The starting design is a 66-residue helical minibinder, and the model finds no reliable way to seat it on its target, a metalloregulator ArsR/SmtB family transcription factor from Actinomycetes. All structures and binding changes described here are computed, and none is measured. Each step is compared with the working design, meaning the best one up to that point.

Target sequence: MDAPLHRRKAEFFKTLGHPARIRILELLSQRDHAVHELLEQIDIGPSNLSQQLAVLRRHALVVSRRHGNEVLYSLGMPEAARLLEVARSIVEHPDAAGVRLPEADADREHHRPGAPPDGRE

Starting design: PIEEEFIEQLPQFQEALQDILRRLAEAEEAEGDEEDDEEIEDLEEQLEDLIFGLAYYIRRYLRALQ

A model of the two together, with the target as the first chain:
């Protein structure tokens, strides 16, 4: 509990930096899932899934509850879903999110009269 | 085949189960600490996840046989 905030943030991002944990969070962003439903959707074994869920629980990214004869998992914080949406935007954008705005950059940077077409007039 | 996939999972399940049970025993012997109580609860949840996951895997295997 006493680690500096920037190190706690780094450990949090290390927790997210695992494909199976990302997939679990994506599924739980859509709806609650039982353990067997997660095993159906993720190609990992039961012992691996148990370990990943434990890591996610320790960081409050997921919560569990008993429902009948099964354990149901839910997303533990809505901020995780929004973070995953932002990460998707960054990963899917070749120029990185917000680095280049096609219209803004083109207009602002090349807005001088007499640019290339003028060349010489 | 399914038999090979099922057999491959058993050693990993056994190791995970033995690790959880060992850690539960260690946490119970550490005595008197609220952090140990939280660790016990986390380990019990890990155990539930493991058991329900294996039960699903066994049912899938059995359904694939007949």
């Amino acid at each position: 509990m006493d680690a500096p905030l920037h190190r706690r943030k780094a450990e949090f991002f290390k927790t997210l930096g695992h494909p199976a944990r990302i997939r679990i969070l994506e599924l739980l962003s859509q709806r609650d899932h039982a353990v067997h439903e997660l095993l159906e959707q993720i190609d990992i074994g039961p012992s691996n899934l148990s370990q990943q869920l434990a890591v996610l629980r320790r960081h409050a990214l997921v919560v569990s509850r008993r429902h009948g004869n099964e354990v149901l998992y839910s997303l533990g914080m809505p901020e995780a879903a929004r973070l995953l949406e932002v990460a998707r935007s960054i990963v899917e954008h070749p120029d990185a999110a917000g680095v280049r705005l096609p219209e803004a950059d083109a207009d602002r940077e090349h807005h001088r009269p007499g640019a290339p077409p003028d060349g010489r007039e | 085949p399914i038999e090979e996939e099922f057999i491959e999972q058993l050693p990993q399940f056994q190791e995970a189960l033995q690790d959880i049970l060992r850690r539960l025993a260690e946490a119970e012997e550490a005595e008197g600490d609220e952090e140990d109580d939280e660790e016990i609860e986390d380990l019990e949840e890990q155990l539930e996840d493991l058991i329900f996951g294996l039960a699903y895997y066994i049912r899938r295997y059995l359904r694939a046989l007949q």

The first step changes the binder's Gln9 to Lys, in helix 1. With the starting pose uncertain, the glutamine has no contacts that can be assigned. With Lys9, predicted binding comes out stronger, and this becomes the working design. The binder now takes a definite position, with the lysine just grazing the target's Leu39. So light a touch hardly explains the gain, though a positive charge may also help this very acidic binder.

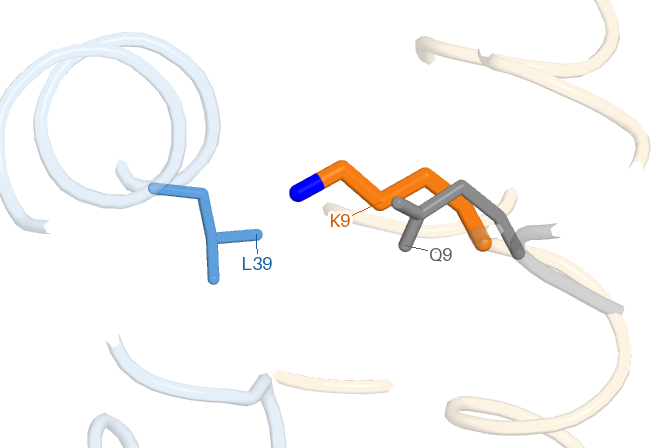
Gln9 to Lys near the target's Leu39, with the old binder laid onto the new pose, the old side chain in gray, the new one in orange and target residues in blue. Dashes in these pictures mark polar contacts in a single prediction; the text follows the consensus of the predictions, so the two can differ.

Next comes Phe52 to Gln, in helix 2, where the binder's ring lies against the target's Arg66, Asn69, Glu70 and Val71. If this replacement were made, binding would probably be severely compromised, so Phe52 stays. The variant has no dependable pose. A flexible, polar amide is likely a poor substitute for a broad ring covering these strand and loop residues.

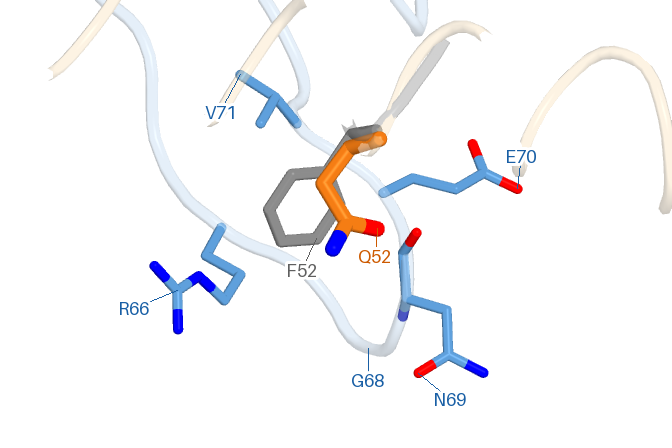
Phe52 to Gln, laid onto the earlier pose, with the target's Arg66, Gly68, Asn69, Glu70 and Val71.

Phe52 to Leu puts a nonpolar side chain in place of the same ring, over the target's Arg66 and Asn69 to Val71. According to the structural model, it greatly decreases binding, and it is dropped. The pose again becomes uncertain. Since both Gln and Leu fall short, the patch seems to need the size and flat face of the ring as well as its hydrophobicity.

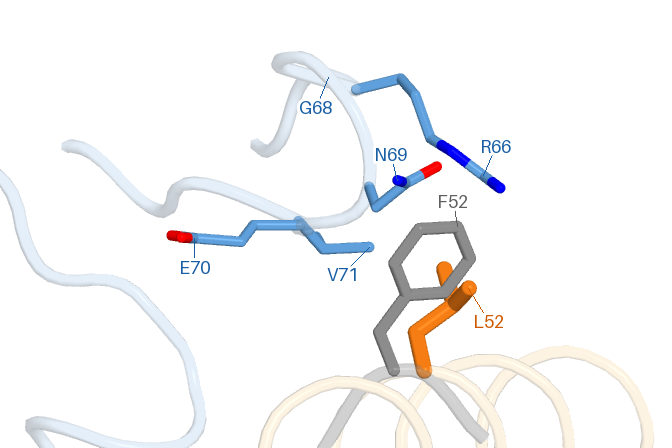
Phe52 to Leu, with the target's Arg66, Gly68, Asn69, Glu70 and Val71.

Ala16 to Ser and Glu38 to Tyr are made together. The binder's Ala16, in helix 1, rests on the target's Ser47, while Glu38, in helix 2, only brushes the target's Arg58. The predicted binding outlook is negative, and neither is kept. The model cannot place this variant with confidence. A hydroxyl may be awkward in the close fit at Ser47, or the acid near Arg58 may be missed, but the two effects cannot be separated.

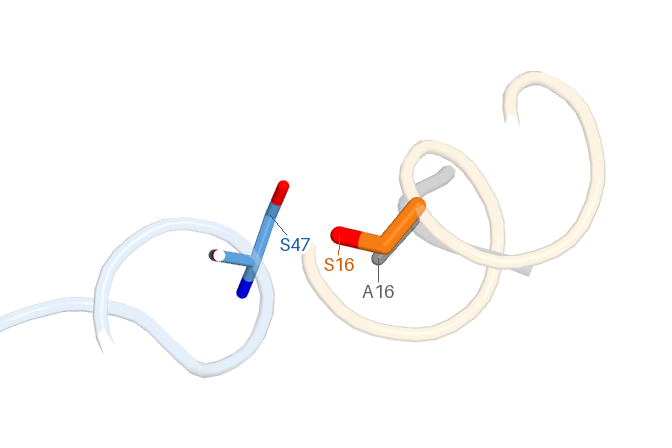
Ala16 to Ser, with the target's Ser47.

Another step pairs Gln46 to Leu with Asp49 to Asn, both in helix 2. The binder's Gln46 lies along the target's Ser50, Gln51 and Ala54. Asp49 touches the target's Val35 and Tyr73, hydrogen bonds to that tyrosine and forms a salt bridge with Arg57. Compared with the working design, the pair produces much looser predicted binding and is set aside. No settled pose remains. Branched leucine may fit badly, or asparagine may give up the salt bridge with nothing in return; neither is tested alone.

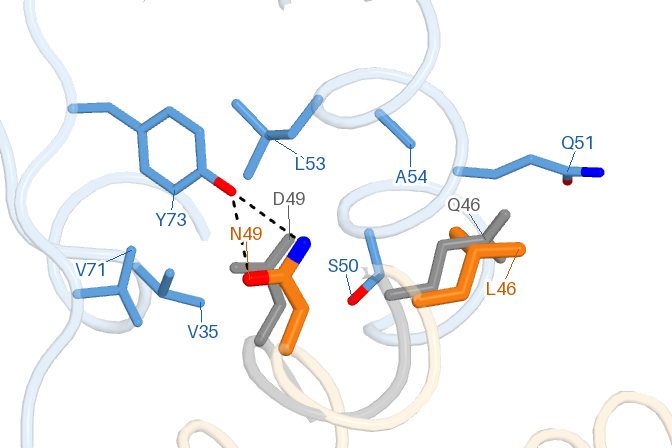
Gln46 to Leu and Asp49 to Asn, with the target's Val35, Ser50, Gln51, Leu53, Ala54, Val71 and Tyr73.

Glu48 to Asp shortens a helix 2 side chain that makes a salt bridge with the target's Arg66 and leans on Val71. The computed outcome for engagement of the target is a large loss, so Glu48 remains. The binder's placement is no longer clear. The charge is unchanged, which suggests that reach matters, or that aspartate's weaker tendency to form a helix is costly.

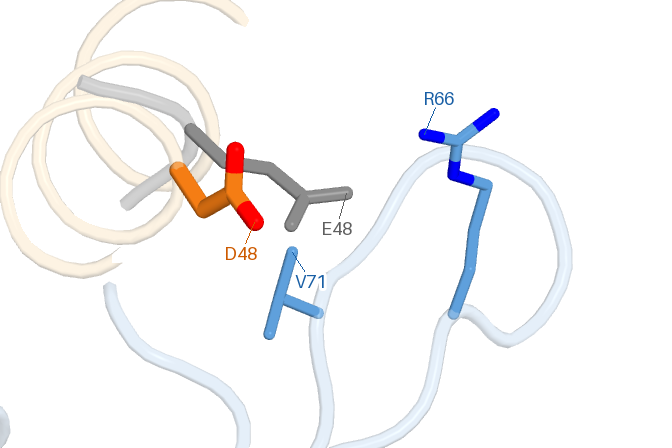
Glu48 to Asp, laid onto the earlier pose, with the target's Arg66 and Val71.

Back in helix 1, Phe13 to Met replaces a ring that sits against the target's Leu39 and Pro46. With Met13, binding comes out weaker in the prediction, and Phe13 is retained. The variant lacks a trustworthy pose. Methionine is nonpolar but narrow and flexible, and probably covers the leucine and proline less well than a rigid ring.

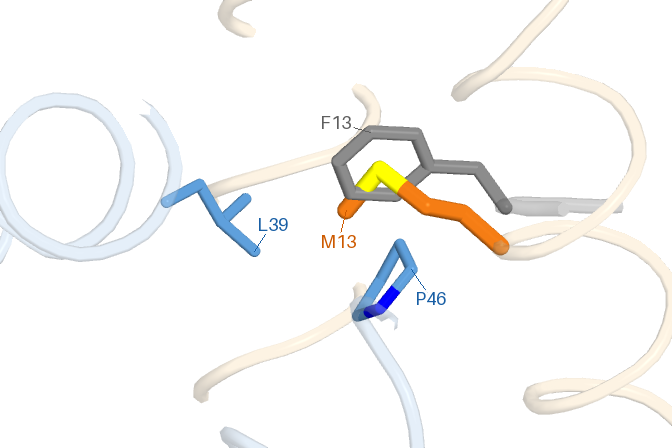
Phe13 to Met, with the target's Leu39 and Pro46.

Tyr56 to Ala trims a helix 2 residue whose ring rests against the target's His36. If this replacement were made, binding would be expected to suffer badly, so it is not adopted. The model loses track of where the binder sits. A methyl group probably leaves His36 without a partner, since it can neither cover the histidine nor hydrogen bond to it.

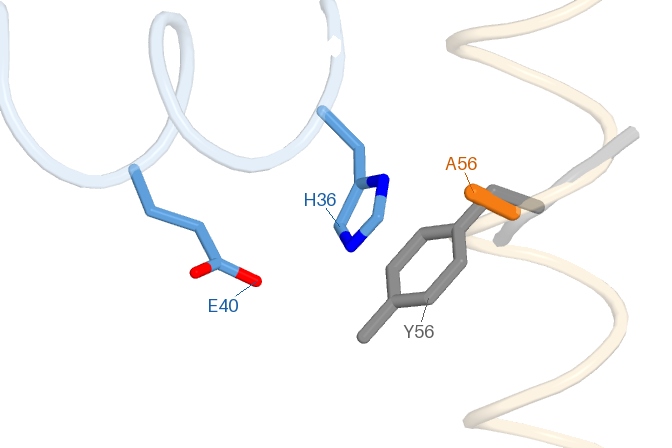
Tyr56 to Ala, with the target's His36 and Glu40.

Glu45 to Phe, in helix 2, replaces an acid that lies along the target's Arg57 and forms a salt bridge with it. According to the structural model, this greatly increases binding, and Phe45 joins the working design. The ring keeps the contact with Arg57 although the salt bridge is gone. Arginine offers a nonpolar stem and a flat, charged tip, both good partners for an aromatic face, and these may be worth more than an ion pair competing with water.

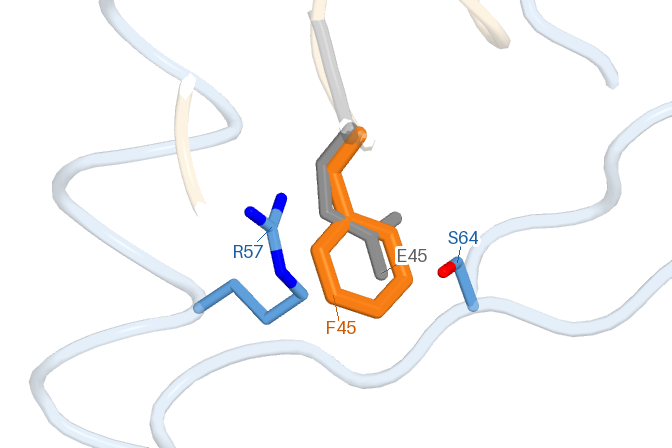
Glu45 to Phe, with the target's Arg57 and Ser64.

Tyr56 to Glu puts an acid in place of the binder ring that meets the target's His36. The predicted outlook for binding is strongly negative, and the working design keeps Tyr56. No reliable pose emerges. In this setting, glutamate apparently does not make up for the lost ring, and the target's nearby Glu40 and Glu70 may repel it.

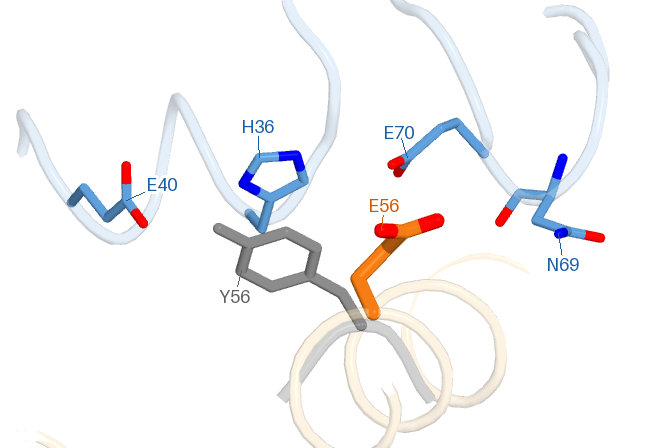
Tyr56 to Glu, laid onto the earlier pose, with the target's His36, Glu40, Asn69 and Glu70.

Gln12 to Glu adds a charge in helix 1, where the glutamine touches the target's Pro46. Compared with the working design, it produces about equivalent predicted binding and is not carried forward. Glu12 meets Pro46 just as glutamine does. The two are nearly the same shape, so the contact probably depends little on the charge at the tip.

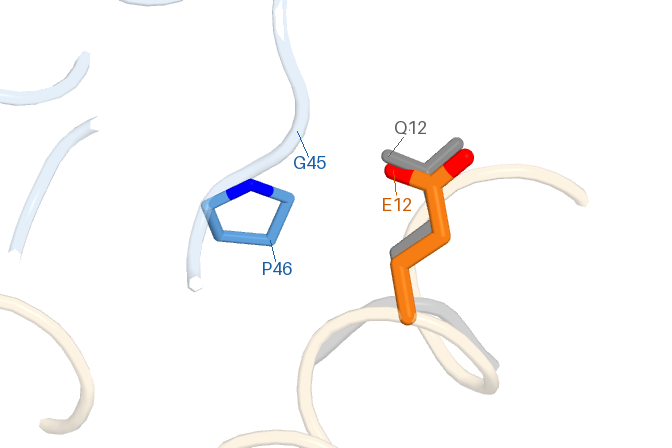
Gln12 to Glu, with the target's Gly45 and Pro46.

Gln12 to Tyr tries a bulky ring in place of that same glutamine beside the target's Pro46. The modelled outcome for engagement of the target is a loss, and Gln12 stays. Tyrosine still touches Pro46 and finds no further partner. The contacts do not explain the decline, though a slimmer side chain may suit the space better.

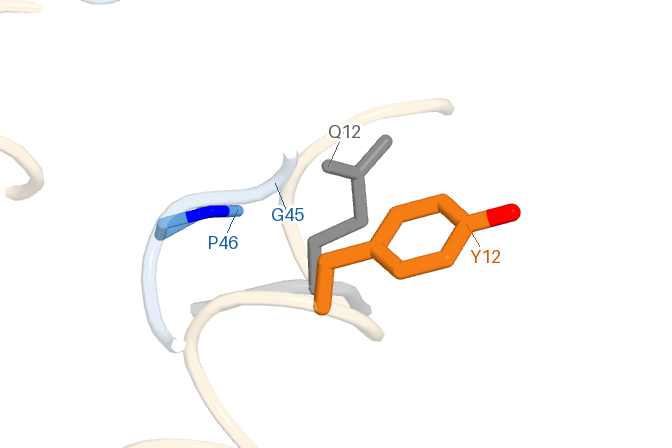
Gln12 to Tyr, with the target's Gly45 and Pro46.

Gln46 to Met revisits the helix 2 residue lying along the target's Ser50, Gln51 and Ala54. With Met46, computed binding comes out stronger, and the replacement enters the working design. Methionine meets the same target residues. It likely keeps glutamine's long, unbranched shape while avoiding the cost of burying an amide. The earlier leucine came with another replacement, so it says little about how nonpolar side chains fare here.

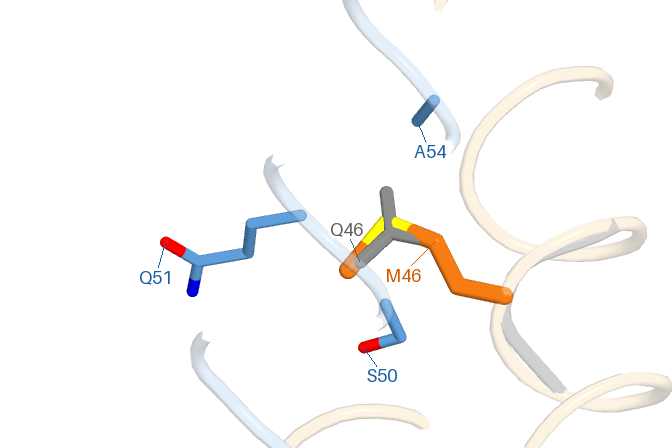
Gln46 to Met, with the target's Ser50, Gln51 and Ala54.

Phe13 to His substitutes a smaller, polar ring for the one bridging the target's Leu39 and Pro46. If this replacement were made, binding would probably be heavily compromised, so Phe13 is kept. His13 still meets Pro46 and hydrogen bonds to Ser47, but it leaves Leu39 and the pose shifts. The binder's Gln12, Ala16 and Met46 lose contact with the target's Pro46, Ser47 and Ser50 respectively, while its Asp49 picks up Ser50, Leu50 picks up Ser47 and Leu54 picks up Pro46. Taken with the methionine result, this suggests that a large nonpolar ring holds helix 1 in place.

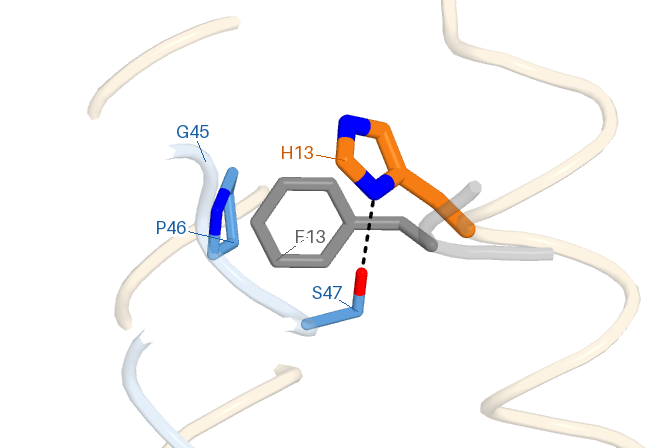
Phe13 to His, with the old binder laid onto the new pose, beside the target's Gly45, Pro46 and Ser47.

Leu50 to Phe enlarges a helix 2 residue nestled against the target's Pro46 and Ser50. According to the structural model, it sharply decreases binding, and Leu50 remains. Phe50 makes no consistent contact with the target, and a new salt bridge between the binder's Glu38 and the target's Arg58 does not compensate. The ring is probably too large for the space leucine fills.

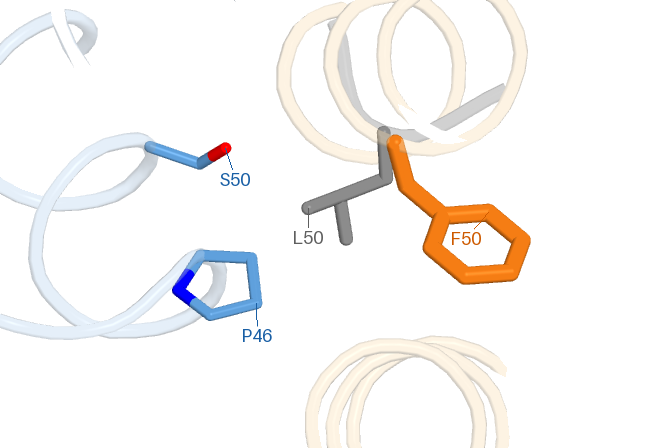
Leu50 to Phe, with the target's Pro46 and Ser50.

Asp49 to Val is then combined with Tyr56 to Glu. The binder's Asp49 touches the target's Val35 and Tyr73, with a hydrogen bond to Tyr73 and a salt bridge to Arg57, while Tyr56 lies against His36. The predicted binding outlook is positive, and both replacements are carried forward. Val49 settles against the target's Ser50, Leu53 and Tyr73, and the binder's Phe45 now also reaches Leu53, Ala54 and Tyr73. Glu56 touches Val35 and hydrogen bonds to His36 and to the backbone of both residues, though it sits near the like charge of Glu70.

Glu56 fared very poorly in the prediction when made alone, before Met46 was present, so its effect seems to depend on its surroundings. Valine may allow a closer nonpolar fit that brings the acid within reach of the backbone. Val49 is never tried alone, however, so the gain belongs to the pair.

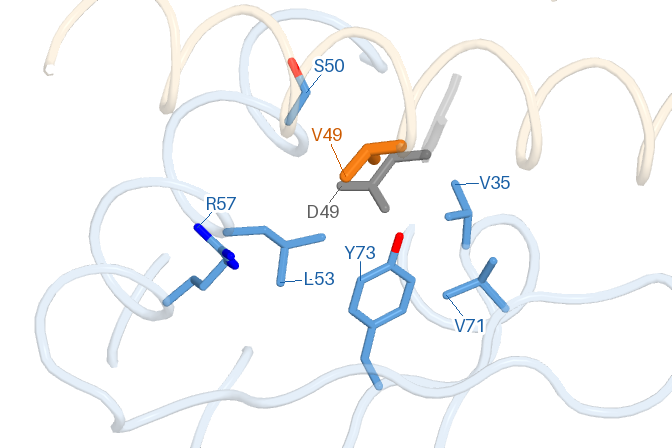
Asp49 to Val, with the target's Val35, Ser50, Leu53, Arg57, Val71 and Tyr73.

The best design overall carries Gln9 to Lys, Glu45 to Phe, Gln46 to Met, Asp49 to Val and Tyr56 to Glu. It is predicted to bind far better than the start, and its interface is modelled with confidence.

Final design: PIEEEFIEKLPQFQEALQDILRRLAEAEEAEGDEEDDEEIEDLEFMLEVLIFGLAEYIRRYLRALQ

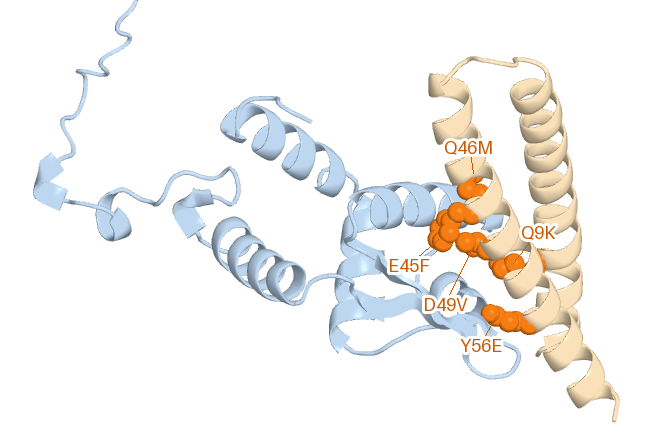
The whole final complex, with the target in pale blue, the binder in pale orange and the side chains that differ from the start as orange spheres.

For this target, the predictions favor a largely nonpolar face on the binder's helix 2. That means an aromatic ring at position 45 against the target's Arg57, methionine at 46 along Ser50, Gln51 and Ala54, leucine at 50 by Pro46, and phenylalanine at 52 over Arg66 and Val71. Valine at 49, against the target's Leu53 and Tyr73, is favored together with glutamate at 56, which hydrogen bonds at Val35 and His36. On helix 1, they favor Phe13 across the target's Leu39 and Pro46, Lys9 beside Leu39, and glutamine or glutamate at 12.

Around this core, the final model has salt bridges from the binder's Asp42 to the target's Arg58 and from Arg60 to Glu40. The binder's Tyr57 rests on His36 and Leu39, and its Arg59 hydrogen bonds to the backbone of Asn69, though none of these binder positions is varied. The predictions argue against smaller or more polar substitutes for Phe13 and Phe52, bulky rings at 12 and 50, and removing Tyr56 without a compensating change. They also disfavor shortening Glu48, although it shows no target contact in the final model.